A tyrosine in a loop of the target lies amid the site where this nanobody docks, with an aspartate and an arginine to one side and a patch of leucines to the other. The target is a WYL domain-containing protein from Gammaproteobacteria, possibly just one domain of it. Nothing here has been tested at the bench, and all structures and outcomes are computed.

Target sequence: MSGILHALKHKQRIDVGYASVSNPEFESRIISPHNLVFDGARWHVRAYCEKNRDFRDFVLTRFNGECEIEGPAKYDQQNDTLWQTQLVVSIEPDPRLTANKAKIIALDHQMHQQPNGHYKRNLKVRATLLLYLLKQLRVDSYQANPEAQQIILSPDCLASLQPYMP

Starting nanobody: QVQLVESGGGSVQAGGSLRLSCAASGVLSNVKQLGWFRQAPGKQREFVAAIDIDDGSTYYADSVKGRFTITRDNAKNTMYLQMDSLKPEDTAVYYCNARVALLRNVPFDYWGQGTQVTVSS

This is the structural model for those sequences.
């Protein structure tokens, strides 16, 4: 933990022991951390991984505690294309709600009333963080009841977001 | 992608009936709910009726309960809205709607282009 935070602060390349559900044995990885990310449940470090030759999120609890500094990081957040890509997530009250209920949901989510009377809020998010934001907004699951769903993605943002959704 | 095409709109006198149709095409496997909305001139679009794909449950706005009936023909991928006892305040453009869940998770709405219903007194 502290070695990873140190490397993040000082932009260092580190050799760590990491395991995952798909590879449950700890193995050595050389990574260059650049940010911490909270997904709503667990902390991740976003880092360049030399094994994957790409950036990925690593669950902090899955490191074994071994950490050796291997020199300065060669890759940082400026090299992370998905981190640098900004997306607009547009939310609105579920259109199945009555007007009075939609007003309450709009207040809960700090939405702005448009000239046509509809409520909307635009949120900027890094592409790599998109799915975490959708989960926090509860638009990562379908609910048949509009009072349970409350909000939905505006249709006008669907095309731009879809390439970054599983 | 889901494409929706409405038909069956028209003019009718108060107390009359119309039946709207919505033909759905494209990738339909992720559609969770089909429905109807309407928009009168100068007003916001409002919910009218919906039908769940998996169990056939129906939902109606209070203003249309007992007068409108939503049904579905699975073989033709077509949804219907039977509108009885029509009133001048039912005058609107009626839109077909499909709510899909991508990977069963994220809900998105697809909309048709609308069909005009005019009810004269």
């Amino acid at each position: 933990m502290s070695g990873i935070l140190h490397a993040l602060k000082h932009k260092q390349r580190i050799d760590v022991g990491y395991a995952s559900v798909s590879n449950p044995e700890f193995e050595s990885r050389i990574i260059s951390p650049h940010n911490l990310v909270f997904d709503g449940a667990r902390w991740h470090v976003r880092a360049y991984c030399e094994k994957n030759r790409d950036f990925r999120d690593f669950v902090l609890t899955r490191f074994n505690g071994e950490c050796e500094i291997e020199g300065p990081a060669k890759y940082d957040q400026q090299n992370d294309t998905l981190w640098q890509t900004q997306l607009v997530v547009s939310i609105e009250p579920d259109p199945r709600l009555t007007a009075n209920k939609a007003k309450i949901i709009a207040l809960d989510h700090q939405m702005h009333q448009q000239p046509n009377g509809h409520y909307k809020r635009n949120l900027k998010v890094r592409a790599t963080l998109l799915l975490y934001l959708l989960k926090q907004l509860r638009v990562d699951s379908y609910q048949a009841n509009p009072e349970a769903q409350q909000i939905i993605l505006s249709p006008d943002c669907l095309a731009s977001l879809q390439p970054y959704m599983p | 992608q889901v494409q929706l095409v409405e038909s069956g709109g028209g003019s009718v006198q108060a107390g009359g009936s119309l039946r709207l149709s919505c033909a759905a095409s494209g990738v339909l496997s992720n559609v969770k709910q089909l429905g109807w909305f309407r928009q009168a001139p100068g007003k916001q679009r409002e919910f009218v009726a919906a039908i769940d794909i998996d169990d056939g449950s129906t939902y109606y706005a209070d203003s249309v309960k007992g007068r409108f009936t939503i049904t579905r023909d699975n073989a033709k991928n077509t949804m219907y809205l039977q509108m009885d006892s029509l009133k001048p305040e039912d005058t609107a453009v009626y839109y077909c709607n499909a709510r899909v869940a991508l990977l069963r998770n994220v809900p998105f709405d697809y909309w048709g282009q609308g069909t005009q219903v005019t009810v004269s007194s």

Residues are numbered sequentially along each chain, without an antibody numbering scheme. Each trial alters the reference, meaning the best design so far, and is compared with it. All changes are in the nanobody.

What happens with Lys32Leu and Gln33Gly, both in CDR1?

Result: The variant is far less likely to bind, by the model. In the reference, Lys32 rests against the target's Tyr142 and Gln33 hydrogen-bonds to the target's Arg96. The variant finds no reliable placement. Glycine cannot supply that side-chain bond, though either change could be responsible.

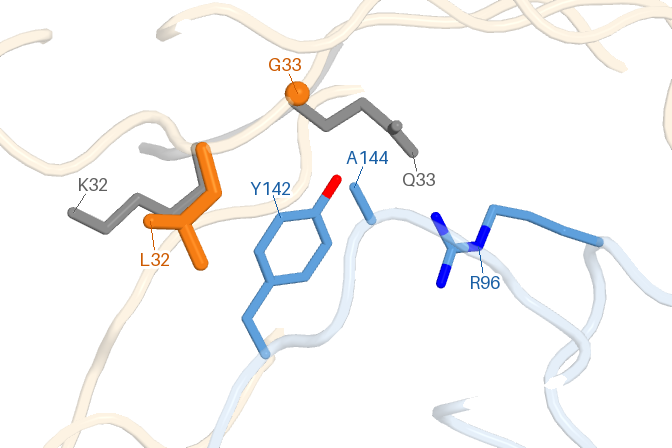
Lys32Leu and Gln33Gly beside target Arg96, Tyr142 and Ala144, with old side chains in gray, new ones in orange and target residues in blue. Each close-up shows one of several predicted models, with close polar atoms joined by dashes; the text follows the consensus of the predictions, so the two can differ.

How do Arg99Asn and Phe108Met fare in CDR3?

Result: Predicted binding is far worse. Arg99 forms a salt bridge with the target's Asp94 and lies against its Tyr142, despite the like charge of its nearby Arg96. Phe108 covers the target's Leu153 and Leu158. Removing the charge and the ring together leaves the docking uncertain.

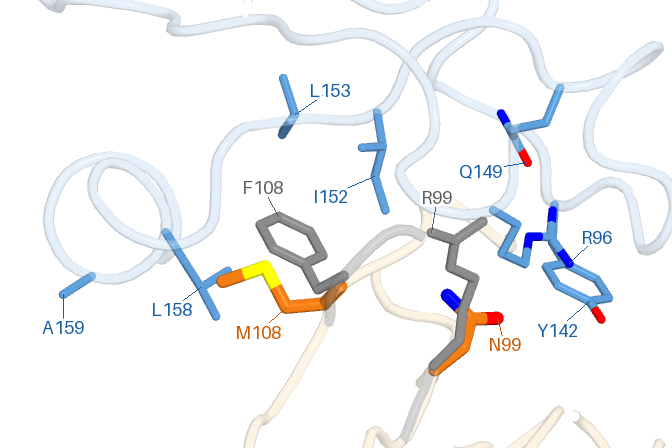
Arg99Asn and Phe108Met, laid onto the reference pose, near target Arg96, Tyr142, Leu153 and Leu158.

What does Arg99Glu do by itself?

Result: This is a far poorer predicted binder, with no dependable pose. Glutamate might seem to suit the target's Arg96, but it would also face Asp94 with a like charge. The salt bridge and arginine's long reach along Tyr142 apparently matter more.

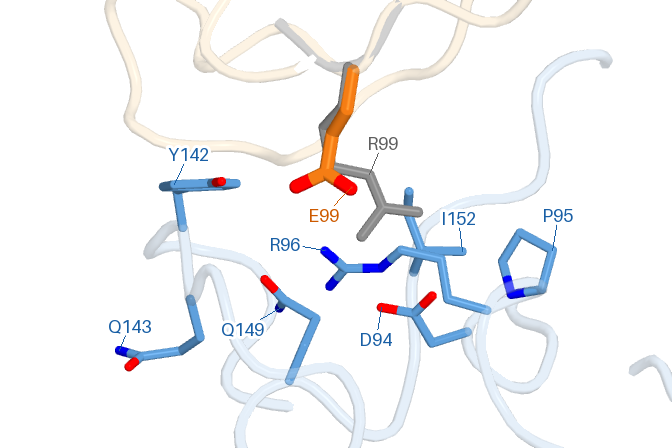
Arg99Glu, laid onto the reference pose, near target Asp94, Arg96 and Tyr142.

What comes of adding a hydroxyl with Phe108Tyr?

Result: The change is expected to enhance affinity greatly. The ring stays on the target's Leu158 and trades Leu153 for Pro155. Elsewhere, Gln33 gains a hydrogen bond to the backbone of target Ala144, while Val106 leaves target Met165. No bond to the new hydroxyl appears, so the benefit may come from a reseating of the ring and nanobody. Tyr108 is carried forward.

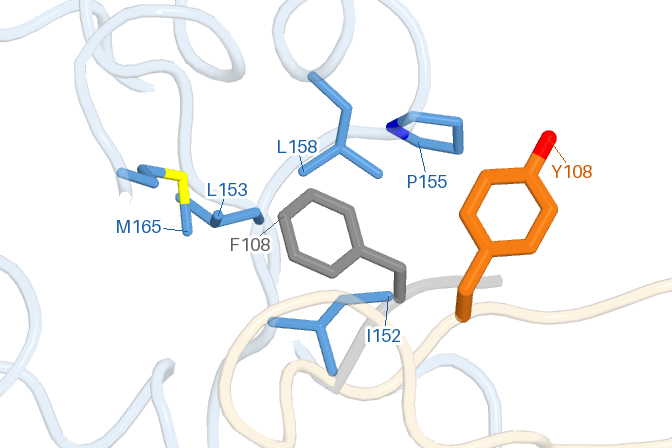
Phe108Tyr among target Leu153, Pro155 and Leu158.

How does CDR3 respond to Asn105Thr?

Result: The modelled interface deteriorates sharply. Threonine keeps asparagine's backbone-to-backbone hydrogen bond with the target's Tyr142, and swaps contact with its Ser141 for a hydrogen bond to the backbone of its Asp140. Leu103 also reaches target Met165. These contacts do not explain the drop, though a side chain that branches next to the backbone may strain the loop.

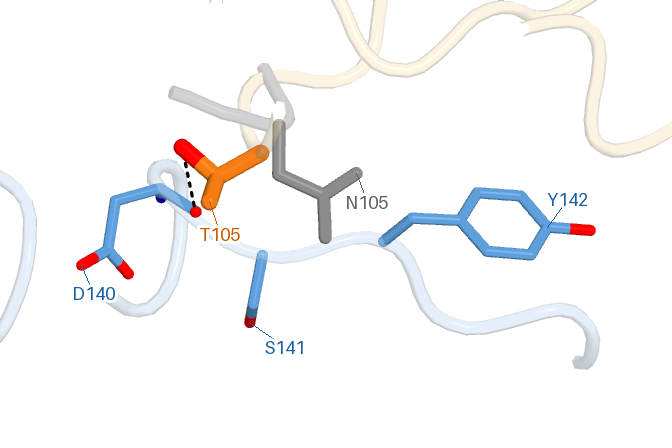
Asn105Thr alongside target Asp140, Ser141 and Tyr142.

What about Asp52Glu in CDR2 together with Asn105Gly?

Result: The pair is predicted to bind better. Asp52 only grazes the target's Tyr142 and Ala144, whereas glutamate, one carbon longer, lies against both and hydrogen-bonds to Tyr142. Gly105 gives up the backbone bond and merely brushes the target's loop. Leu103 picks up target Met165, and Pro107 loses target Ile152. Glutamate's reach is a plausible cause, but this trial cannot separate the changes. Both enter the reference.

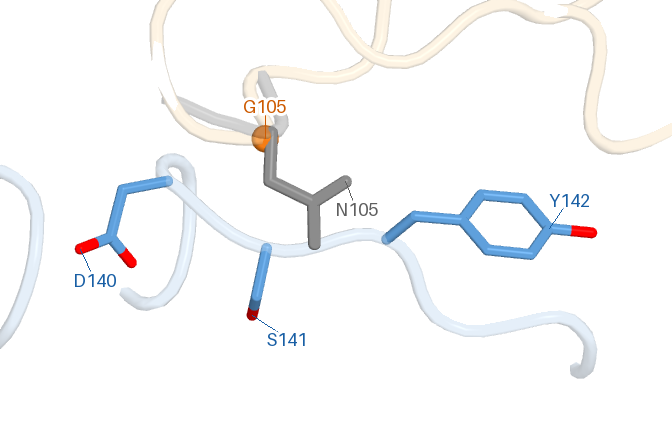
Asn105Gly alongside target Asp140, Ser141 and Tyr142.

What follows from putting aromatic rings in CDR1 with Lys32Tyr and Gln33Trp?

Result: By the model, binding becomes much less likely, and no convincing pose emerges. In the reference, Lys32 touches the target's Tyr142, and Gln33 now hydrogen-bonds to its Arg96, Tyr142 and Ala144 backbone. Tryptophan could hardly reproduce that network, and the two rings may crowd the site.

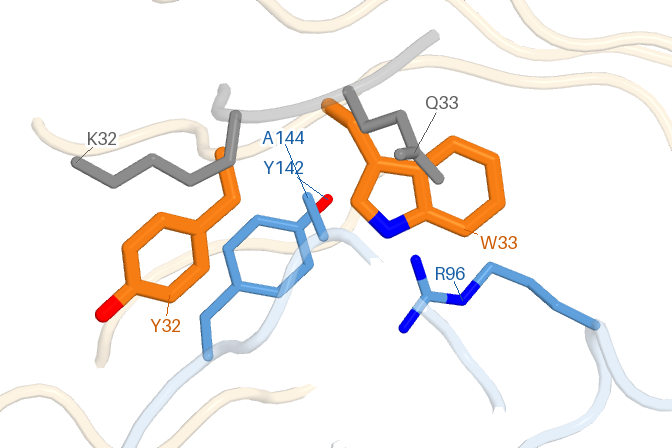
Lys32Tyr and Gln33Trp near target Arg96, Tyr142 and Ala144.

What is the effect of Glu52Lys with Gly105Asp?

Result: A large reduction in affinity is expected, and the nanobody no longer docks reliably. Lysine replaces the carboxylate that hydrogen-bonds to the target's Tyr142. Aspartate brings a negative charge near the target's Asp140, where glycine made only light contact. Either could be costly.

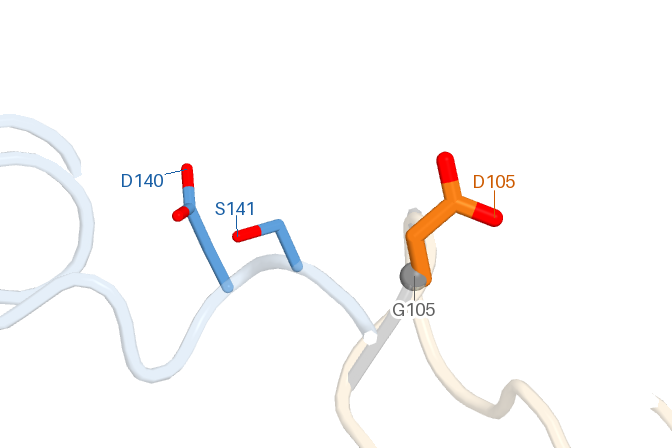
Gly105Asp near target Asp140 and Ser141.

Where do Ala101Val and Val106Ile, each a little bulkier, take CDR3?

Result: The modelled interface improves. Ala101 has no lasting contact, but valine reaches the target's Tyr142. Ile106 keeps target Leu153 and exchanges Asp140 for Met165, a better match for a hydrocarbon side chain. Arg104 settles against target Leu131, while Leu103 leaves target Gln162 and Met165. Fuller nonpolar packing probably explains the gain, and both changes are kept.

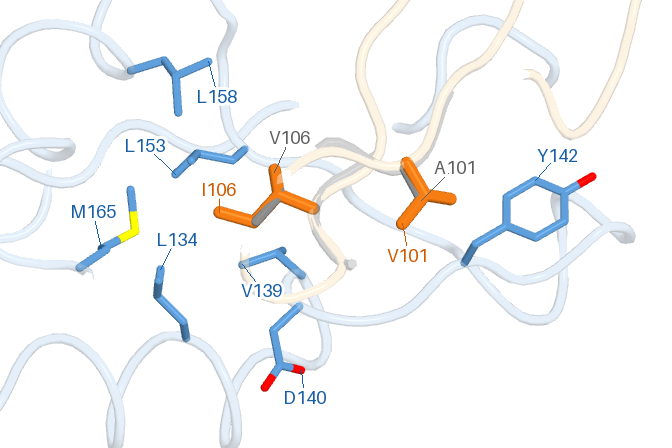
Ala101Val and Val106Ile with target Asp140, Tyr142, Leu153 and Met165.

How do Tyr59Gln in CDR2 and Tyr108His compare with the reference?

Result: Predicted binding is about the same. Gln59 hydrogen-bonds to the backbone of target Ala144, a residue the tyrosine leaned on. The smaller His108 holds target Leu158 but loses Pro155. Leu102 also reaches Leu158, while Gln33 loses its bonds to target Tyr142 and Ala144. Gains and losses may cancel, and the reference stands.

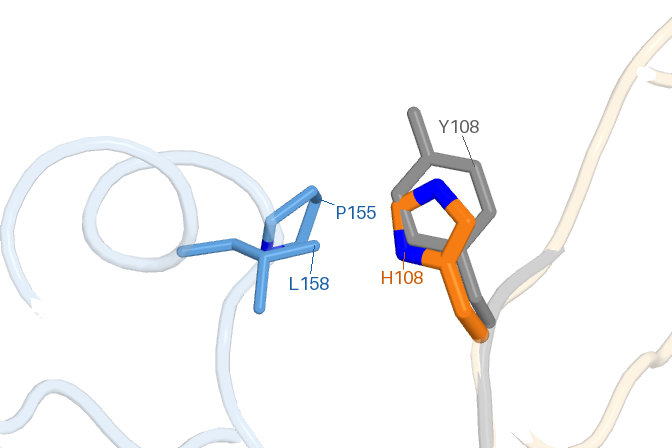
Tyr108His beside target Pro155 and Leu158.

What do Leu103Phe and Arg104Pro do in the middle of CDR3?

Result: Expected affinity hardly moves. Phe103 meets the target's Pro166, where leucine had no persistent partner. Pro104 only skims the surface, giving up arginine's packing on target Leu131 and its hydrogen bond to the Pro166 backbone. Those contacts seem replaceable, but neither change is kept.

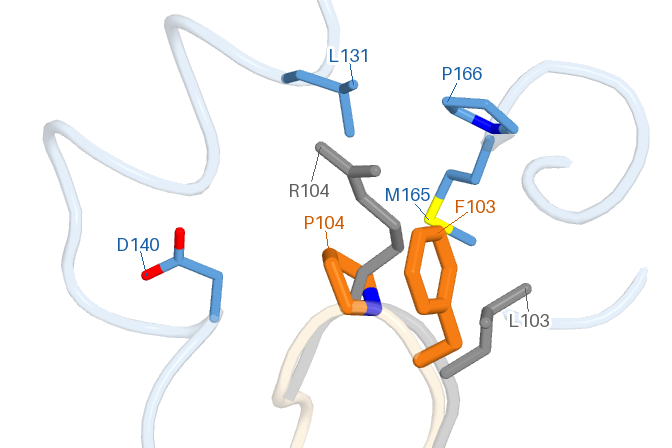
Leu103Phe and Arg104Pro near target Leu131, Met165 and Pro166.

What if Gly105Asn restores the original residue?

Result: The variant is about as likely to bind, by the model. Both residues make the same backbone-to-backbone hydrogen bond, now with the target's Ser141, so the side chain seems to add little. This hints that Glu52 drove the earlier paired gain, although the loop has since changed. Glycine stays.

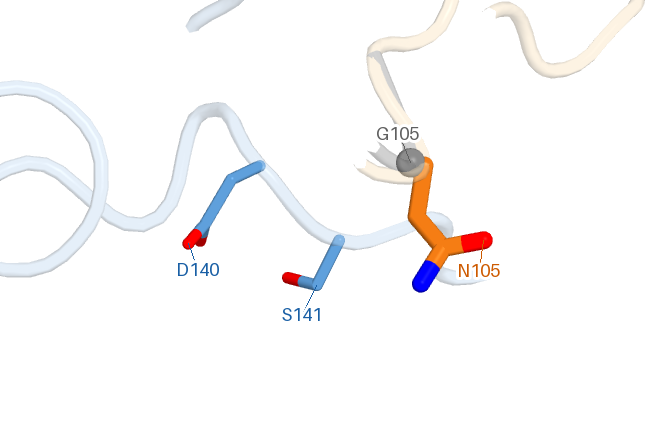
Gly105Asn beside target Asp140 and Ser141.

What happens when Lys32Gln accompanies Val100Ala in CDR3?

Result: The modelled interface is neither better nor worse. Glutamine rests on the target's Tyr142 as lysine does, suggesting that the positive charge is dispensable. Neither residue at position 100 holds on to the target. The reference is unchanged.

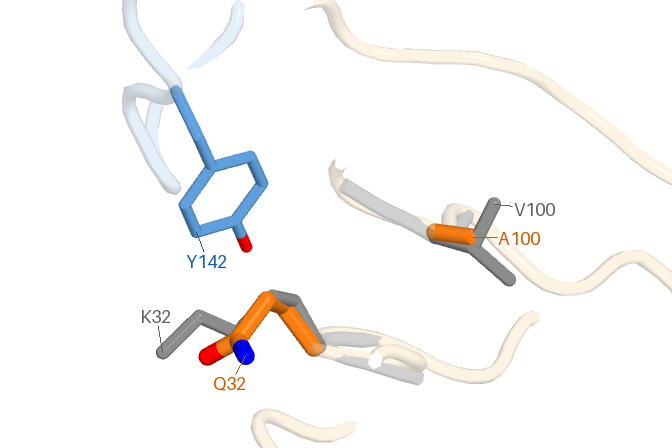
Lys32Gln and Val100Ala with target Tyr142.

How does the design take Lys32Asp and Ile106Thr?

Result: It becomes a much poorer predicted binder, without a trustworthy pose. Aspartate is short and charged where lysine lays a long chain on the target's Tyr142. Threonine is smaller and more polar than the isoleucine that contacts target Leu153 and Met165. Both could weaken packing, and their shares are unknown.

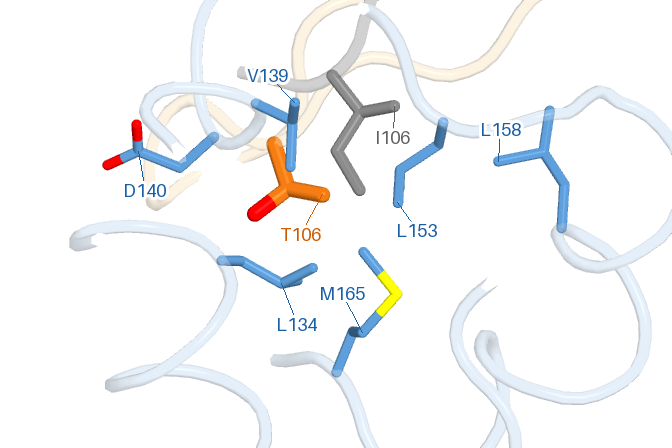
Ile106Thr near target Leu134, Val139, Leu153 and Met165.

What do Lys32Met and Val101Ile make of the interface?

Result: The model predicts essentially unchanged binding. Both new side chains lie on the target's Tyr142, like their predecessors, and Leu102 gains contact with target Leu158. The extra nonpolar character seems tolerated without being useful, so neither change is adopted.

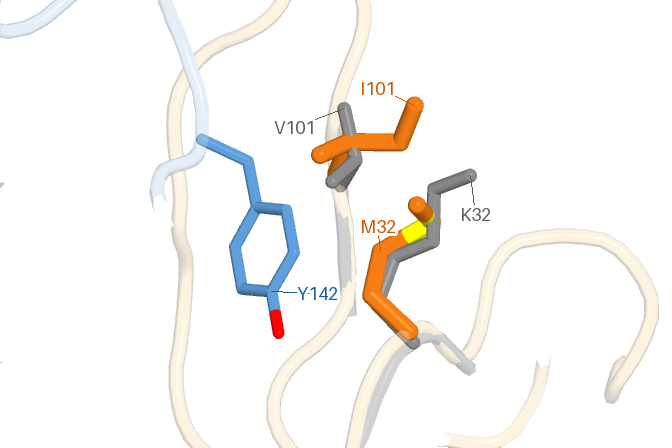
Lys32Met and Val101Ile around target Tyr142.

What comes of Arg104Tyr with Pro107Asp?

Result: This variant is predicted to bind far worse and cannot be placed with confidence. Arg104 had engaged the target's Leu131 and Pro166, and Pro107 had sat against its Ser141 and Tyr142. Since Arg104 was replaceable earlier, suspicion falls on swapping the rigid proline for a charged residue, though tyrosine's bulk could also contribute.

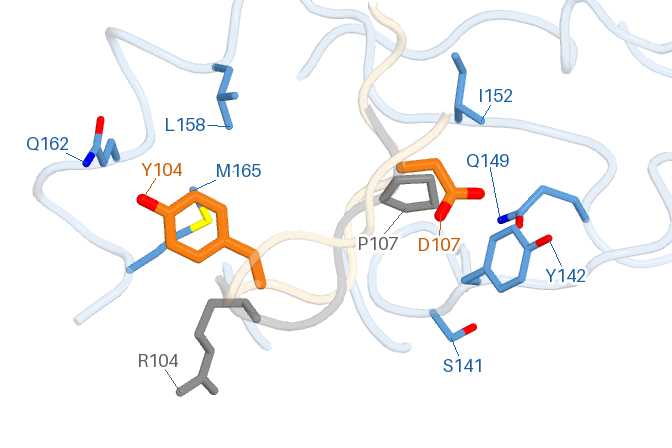
Arg104Tyr and Pro107Asp, laid onto the reference pose, near target Ser141, Tyr142 and Met165.

How does Lys32Leu fare alongside Glu52Asp?

Result: The pair is expected to reduce affinity. Leucine maintains contact with the target's Tyr142, but the shorter Asp52 loses its hydrogen bond and barely reaches the ring. Gln33 also loses its bond to the target's Ala144 backbone, while framework Trp111 gains contact with target Pro95. This again suggests that length matters at position 52, though leucine may share the cost.

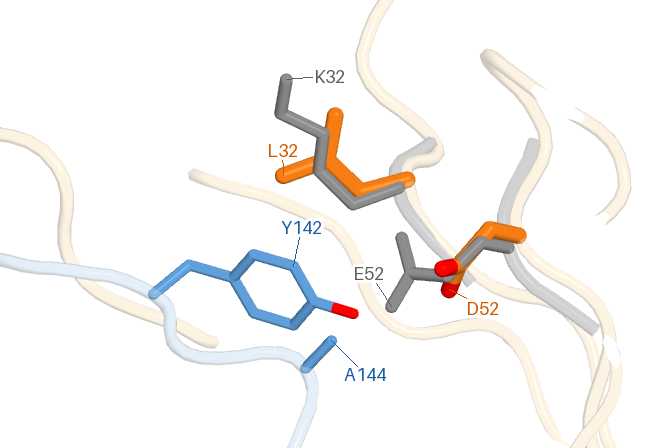
Lys32Leu and Glu52Asp near target Tyr142 and Ala144.

The best design overall carries Asp52Glu, Ala101Val, Asn105Gly, Val106Ile and Phe108Tyr. It is a far better predicted binder than the starting nanobody, and its interface is modelled with confidence.

Final sequence: QVQLVESGGGSVQAGGSLRLSCAASGVLSNVKQLGWFRQAPGKQREFVAAIEIDDGSTYYADSVKGRFTITRDNAKNTMYLQMDSLKPEDTAVYYCNARVVLLRGIPYDYWGQGTQVTVSS

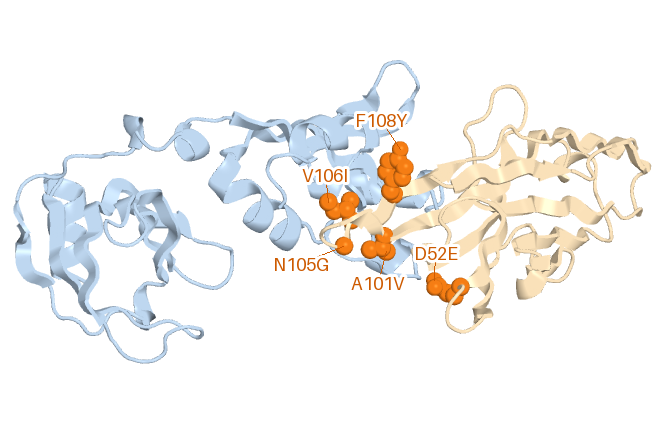
The whole final complex, with the target pale blue, the nanobody pale orange and side chains that differ from the start as orange spheres.

The predictions favor a binder that surrounds the target's Tyr142. That means packing from a long side chain at 32 (lysine, glutamine or methionine), valine or isoleucine at 101 and proline at 107, with hydrogen bonds from Gln33 and Glu52. Arg99 pairs with target Asp94, while framework Phe37 and Phe47 rest against target Arg96. On the nonpolar patch, the model prefers Ile106 against Leu153 and Met165, and tyrosine over phenylalanine at 108, against Pro155 and Leu158. Position 105 bonds through its backbone and accepts glycine or asparagine, and positions 59, 100, 103 and 104 show some latitude.

The clearest things to avoid, by the model, are glutamate at 99 and threonine at 105. Paired changes also argue, less directly, against glycine or tryptophan at 33, a shorter or positive side chain at 52, a polar residue at 106, and aspartate at 32, 105 or 107.